# Fitting a nanobody to an acidic sheet

How can a binder grip a surface where charged and oily side chains sit side by side? The target here, a DUF4926 domain-containing protein from Eubacteriales, presents β-strands that mix aspartates and glutamates with aromatic and aliphatic residues. Burying the oily groups can pay, but burying a carboxylate without a partner is costly.

All structures and binding effects below were predicted by computer, and none was measured in a laboratory.

Target sequence: MIIENPEIYFGKKIKVFSTSGRMTIGELYGYDYDFDDDGNEFLEFDVENENGLLIGFTEDEIKRIEIVGGRE

Starting nanobody: QVQLQESGGGLVQAGGSLRLSCAASRSISSMASMNWYRQPPGMQRELVATIAYNGRINYADSVKGRFTISRDRARNTVYLQMNSLKPEDTGVYYCNAVKIWGDVIPTYNYWGQGTQVTVSS

Predicted complex (target, then binder):
């Protein structure tokens, strides 16, 4: 999934559906842009899950994101 | 990949202080935790201190009140301030970063090369 504006997810409970079919529920903690070994930029999307673990996703690993629980 | 490099080890007399540094080659803000381990001579590596992504800190009982973990996110560096050092604190100190991924990618542990701390009586 291409994430054009990660800022829209802050302050919201989200479900992140991975391309493997796994689902993670939590809150966006932060994001960063990094570079692979070939110099291509990619987004890392860091989610705090319900157990207080920080879990990272690359854009390539994300199928879709659903906003739940939040009003914004 | 993240590369970690420890520094600040050395020889110190009992009661002395040392400050260890762990420089990361990339941002540490995405790590679930940053940790210090030590390996005393002839023993297994043991956890000394943890700082989680949200700032939560934990220490081994043997170092509570003497050691302080901290981080500087802007410099991608984690520190271990070691005060009131004892001969039993002697060992190789390792920096460790834990990265958790949400798909099939396994949890990664990144390790530095270690820095020697020797506390003489």
């Amino acid at each position: 999934m291409i994430i054009e504006n990660p800022e829209i997810y802050f302050g919201k409970k989200i479900k992140v559906f991975s391309t493997s079919g796994r689902m993670t529920i939590g809150e966006l903690y932060g994001y960063d842009y990094d570079f692979d070994d070939d110099g291509n930029e990619f987004l890392e999307f860091d989610v705090e899950n319900e157990n207080g673990l920080l879990i990272g996703f690359t854009e390539d690993e994300i199928k879709r994101i659903e906003i739940v629980g939040g009003r914004e | 990949q993240v590369q970690l490099q420890e520094s600040g080890g050395g020889l110190v007399q009992a009661g002395g202080s040392l400050r260890l540094s762990c420089a990361a080659s990339r941002s540490i803000s995405s790590m679930a935790s940053m940790n210090w381990y030590r390996q005393p001579p002839g023993m297994q590596r043991e956890l000394v201190a943890t700082i989680a992504y949200n700032g939560r800190i934990n220490y081994a009982d043997s170092v509570k009140g003497r050691f302080t973990i901290s981080r500087d996110r802007a410099r991608n560096t984690v520190y271990l301030q070691m005060n009131s050092l004892k001969p039993e604190d002697t060992g190789v100190y390792y920096c460790n970063a834990v990265k958790i991924w949400g798909d099939v990618i396994p949890t990664y542990n990144y390790w530095g090369q270690g820095t020697q701390v020797t506390v003489s009586s």

Positions are numbered sequentially along each chain, without an antibody numbering scheme. Each trial modified the baseline, meaning the best design up to that point.

## Trial 1

The binder's CDR1 received S to I at position 27 and S to P at position 30. S27 had grazed target D32, and S30 target E44, D46 and L54. In predicted binding, the pair was a large step backward. No reliable pose emerged, so contacts could not explain the loss.

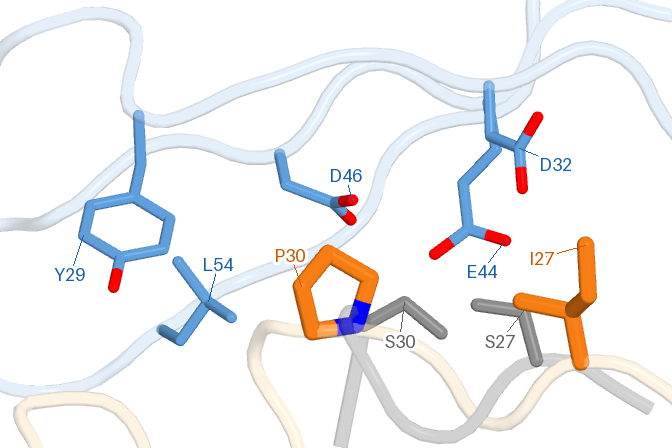
S to I at 27 and S to P at 30, overlaid on the earlier pose near target D32, D46 and L54, with old side chains gray, new ones orange and target residues blue. Only one of the repeated predictions is pictured each time, with dashes for its possible hydrogen bonds; some don't hold up in repeat predictions, and the text doesn't count them.

## Trial 2

CDR3 received K to R at position 99 and D to S at position 103. K99 had formed salt bridges with target E44 and D46, while D103 hydrogen-bonded to target S18 and S20, close to the like-charged E61. According to the prediction, the variant bound about as well as the baseline, which was retained. Arginine kept the salt bridges, and serine bonded to target R22 and E61 instead, perhaps an even trade.

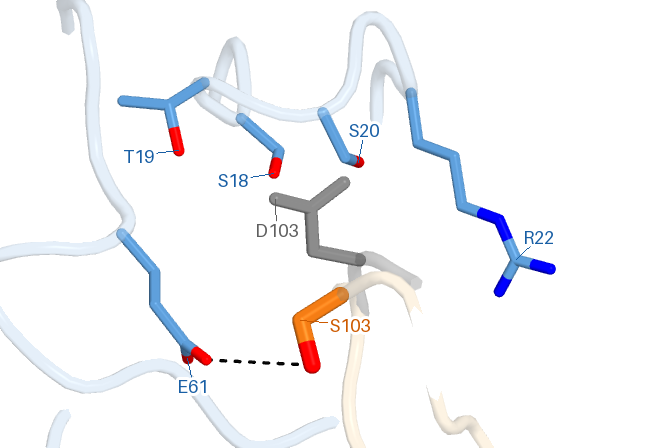
D to S at 103, beside target S18, S20, R22 and E61.

## Trial 3

Next came Y to D at position 53 and D to N at position 103, the aspartate bonded to target S18 and S20. Binder Y53, in CDR2, had nestled against target Y29, E48, G52, L53 and L54, hydrogen-bonding to Y29, E48 and G52. With both in place, predicted binding was much weaker, and the pose was uncertain. Trading a ring for a negative charge near target E48 may have contributed.

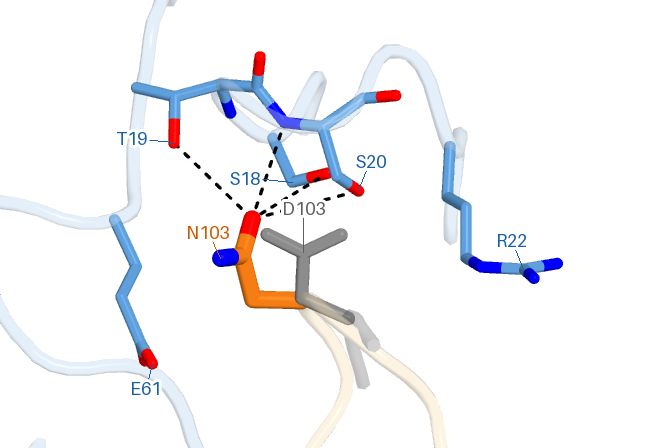
D to N at 103, near target S18, S20 and E61.

## Trial 4

This trial combined S to G at position 30 with I to F at position 105. The serine had brushed target E44, D46 and L54, and the isoleucine target E61. The pair likely made a tighter binder, and became the baseline. G30 remained marginal, but F105 rested against target R22. Aromatic rings pair well with arginine, although neither substitution was tested alone.

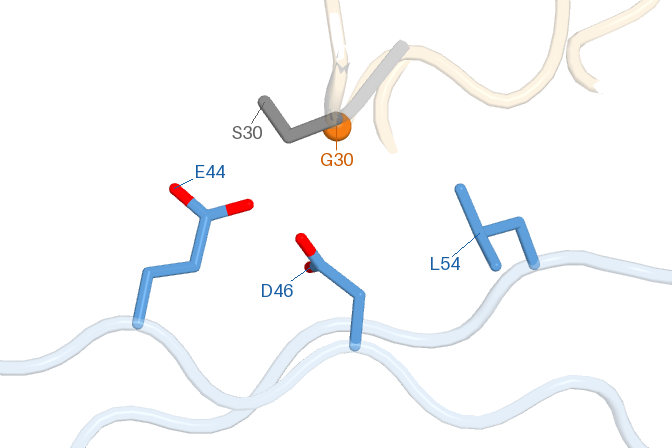
S to G at 30, facing target E44, D46 and L54.

## Trial 5

CDR2 received Y to R at position 53 and N to R at position 54. Y53 had lain between target Y29 and L54, while N54 skimmed target Y29 and E48. The substitutions sharply reduced predicted affinity and left no trustworthy pose. Positive charge near acidic residues apparently could not make up for what was removed.

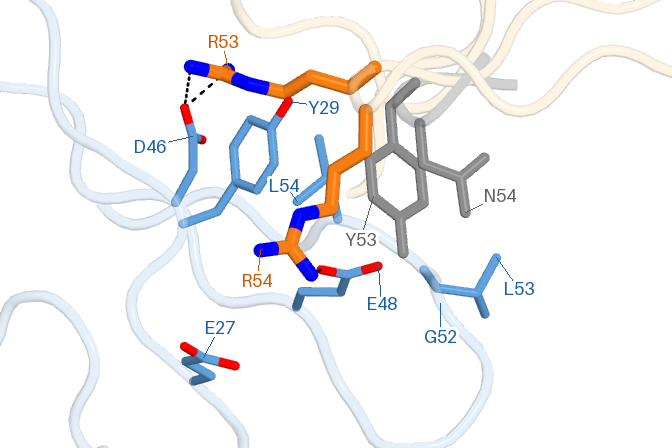
Y to R at 53 and N to R at 54, near target Y29, E48 and L54.

## Trial 6

The substitution was P to A at position 106, a CDR3 residue with no persistent target contact. Once it was made, binding was expected to be better, and it was carried forward. Alanine made no steady contact either, but binder D103 gained a backbone hydrogen bond with target S18, and F105 reached target I55. Removing proline's constraint may have let the loop settle.

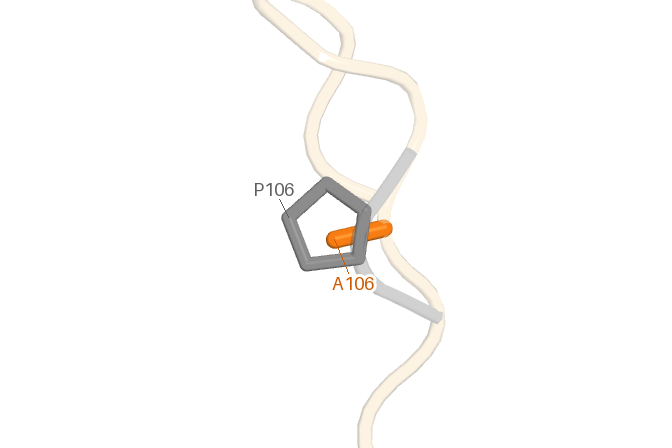
P to A at 106, with no target residue close enough to draw.

## Trial 7

CDR1 received R to K at position 26. The arginine had formed a salt bridge with target D34 and a hydrogen bond to the backbone of F35. For predicted binding, this was a major setback. Lysine paired with target D32 instead, the pose shifted, and binder Y53 lost contacts with target Y29 and E48. Arginine's branched head may have held a register that charge alone could not.

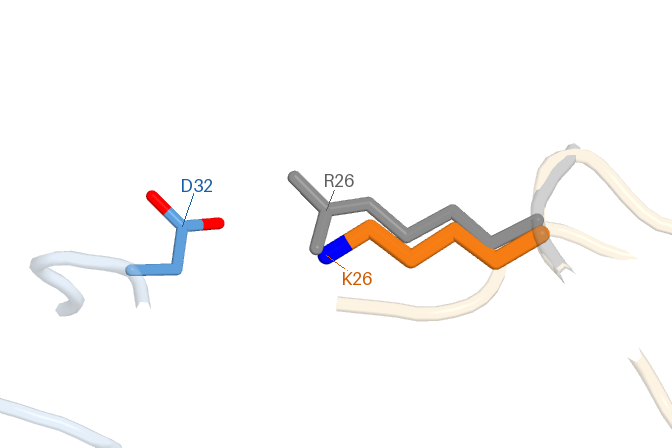
R to K at 26 near target D32, with the old binder overlaid on the new pose.

## Trial 8

This trial paired Y to W at position 53, in the target's Y29 patch, with G to E at position 102. The glycine had made a backbone-to-backbone hydrogen bond with target G56. The variant was predicted to bind far worse than the baseline. Tryptophan lost the hydrogen bonds to target Y29 and E48. Glutamate gained a salt bridge with target R22, but approached E61, and binder D103 let go of target S18. The new contacts seemingly came at the expense of better ones.

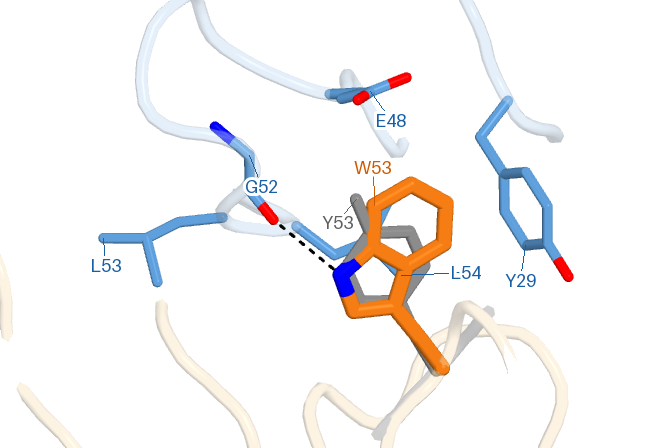
Y to W at 53, among target Y29, E48, G52 and L54.

## Trial 9

Here G to Q at position 102 was tried alone, on the glycine bonded to target G56. With glutamine in place, modelled binding was much weaker. The backbone bond survived and the side chain lay against target I55 and F57, yet binder D103 again lost contacts with target S18. A side chain here probably crowds the neighboring loop.

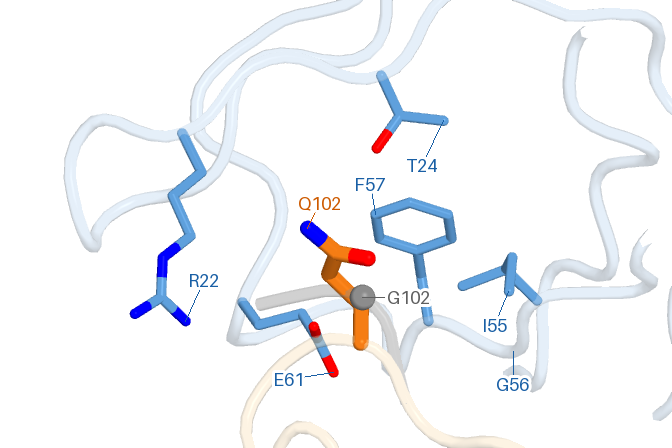
G to Q at 102, beside target I55, G56 and F57.

## Trial 10

Y to D at position 53 was combined with G to N at position 102, replacing the ring beside target Y29 and the glycine on target G56. The pair likely made a far looser binder. Aspartate stayed against target Y29 and L54 but lost E48, G52 and L53. Asparagine bonded to target S18 and E61 while binder D103 lost its bonds to S18, again suggesting competition for space.

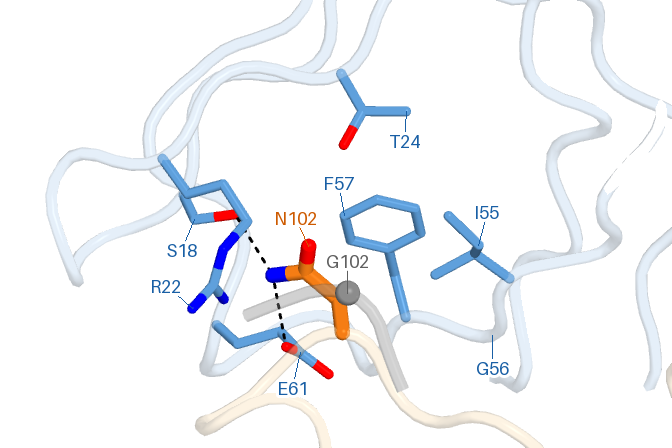
G to N at 102, near target S18, R22, G56 and E61.

## Trial 11

Y to G at position 53 removed the side chain that had spanned target Y29, E48, G52, L53 and L54. The substitution reduced predicted affinity. At that position only the backbone bond to target Y29 remained. Binder N54 and R73 picked up hydrogen bonds to target E48 and Y29, apparently too little to replace the tyrosine.

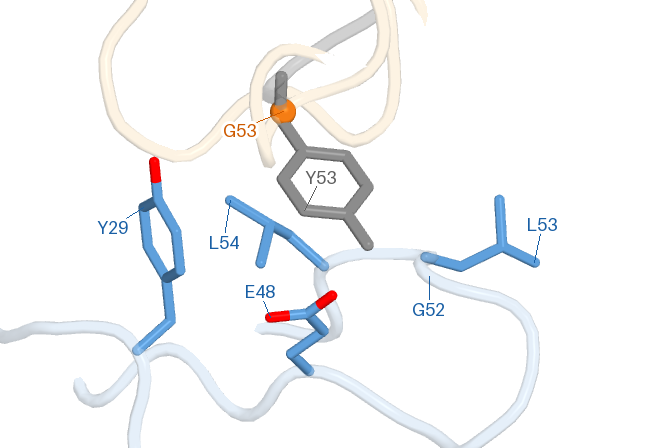
Y to G at 53, opposite target Y29, E48 and L54.

## Trial 12

This trial made Y to H at position 53, beside target Y29, and W to Y at position 101. The tryptophan had covered target E44, G56, F57 and T58. With these changes, binding was likely to be poorer. Histidine kept the bond to target E48 but lost G52 and L53. Y101 hydrogen-bonded to target E44 but lost F57 and T58. The smaller rings probably covered too little surface.

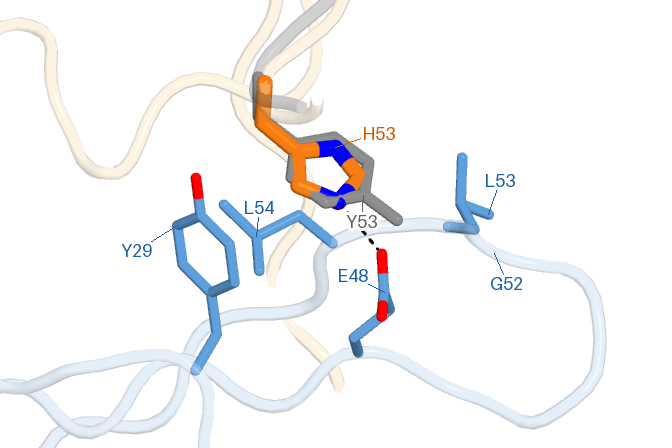
Y to H at 53, among target Y29, E48 and L54.

## Trial 13

The binder received G to F at position 30 and T to I at position 107. The glycine had hovered near target E44, D46 and L54, and the threonine had no lasting contact. In terms of predicted binding, the pair was an improvement, and became the baseline. F30 spread across target Y29, G30, Y31, D32, D46 and L54, while I107 stayed clear. Filling that space was the likelier cause, though the two were not separated.

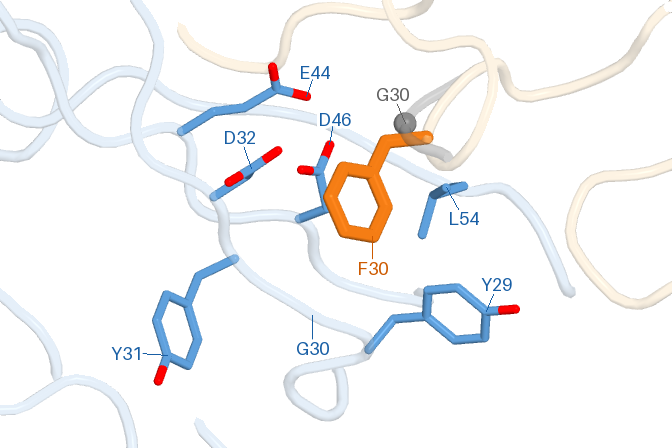
G to F at 30, against target Y29, Y31, D32, D46 and L54.

## Trial 14

Y to K at position 53 and F to R at position 105 replaced the rings resting on target Y29 and R22, respectively. According to the prediction, the variant bound far worse, with no dependable pose. Lost aromatic packing and repulsion from target R22 were both plausible causes.

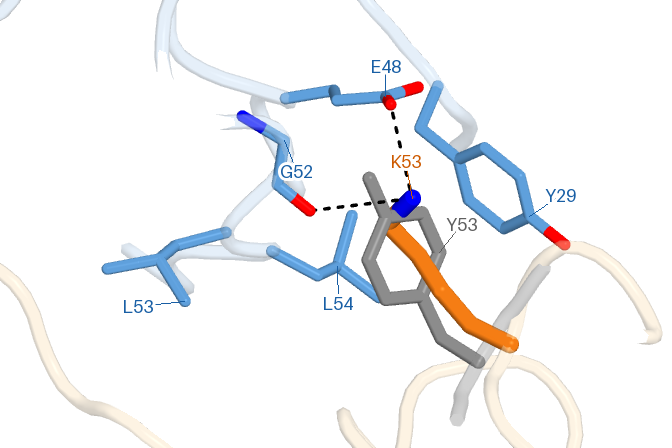
Y to K at 53, near target Y29, E48 and L54.

## Trial 15

CDR3 received I to L at position 100 and F to D at position 105. I100 had leaned on target I55 and bonded to the G56 backbone, while F105 lay on target R22. With both in place, predicted binding was weaker. Leucine kept those contacts and added target L53. Aspartate touched R22 without forming a salt bridge, so it may have given up the ring's surface for little return.

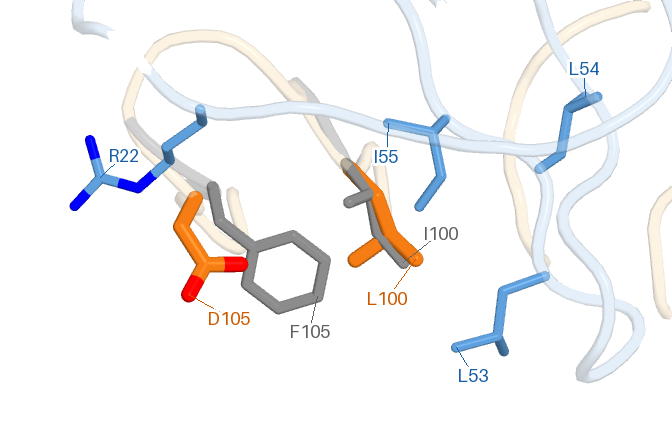
I to L at 100 and F to D at 105, near target R22, L53 and I55.

## Trial 16

F to I at position 30 replaced the ring lying across target Y29 through D32, D46 and L54. This likely made a looser binder, and was not kept. Isoleucine packed only against target D46, suggesting that the ring's breadth mattered more than hydrophobicity alone.

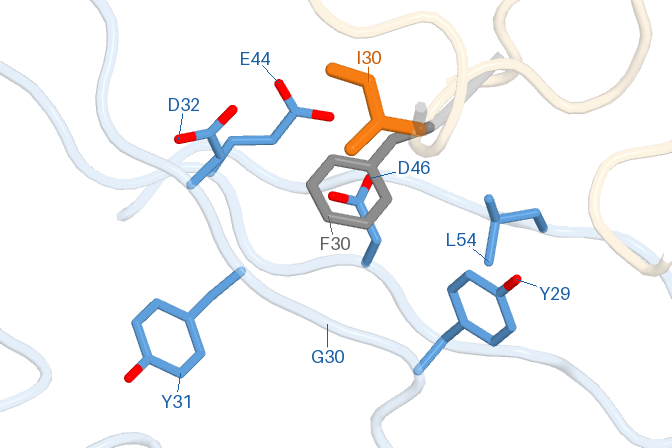
F to I at 30, facing target Y29, Y31, D46 and L54.

## The best design

The design from trial 13 was the best overall, with a confidently modelled interface and predicted binding far better than the start. It carried S to F at position 30, I to F at position 105, P to A at position 106 and T to I at position 107.

Final nanobody: QVQLQESGGGLVQAGGSLRLSCAASRSISFMASMNWYRQPPGMQRELVATIAYNGRINYADSVKGRFTISRDRARNTVYLQMNSLKPEDTGVYYCNAVKIWGDVFAIYNYWGQGTQVTVSS

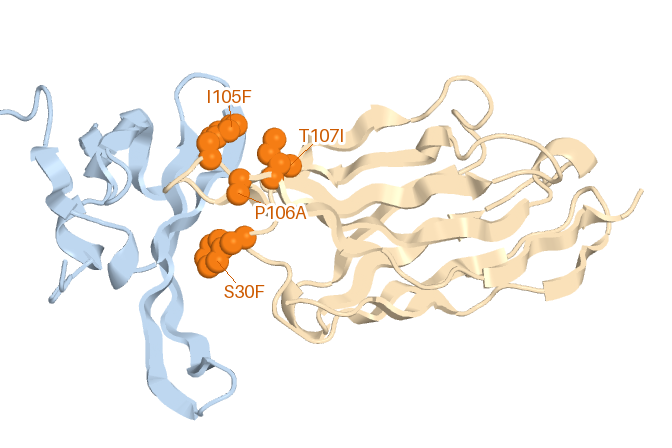
The final complex, with the target pale blue, the binder pale orange and side chains that differ from the start as orange spheres.

## What this target wants

The predictions favored aromatic coverage combined with well-placed polar groups. On the binder, that meant phenylalanine at 30 and tyrosine at 53, whose ring and hydroxyl suited the patch around target Y29, E48 and L54. Phenylalanine at 105 and tryptophan at 101 also looked preferable, though both were tested only alongside other substitutions.

In the modelled CDR3, I100 and G102 paired with the backbone of target G56, a positive residue at 99 met target E44 and D46, and D103 bonded to target S18 through S20. Alanine was favored over proline at 106. Arginine was favored over lysine at 26, although its salt bridge was not among the final design's contacts.

The predictions argued against adding a side chain at 102, replacing the tyrosine at 53, or swapping interface rings for charges merely because the target is acidic.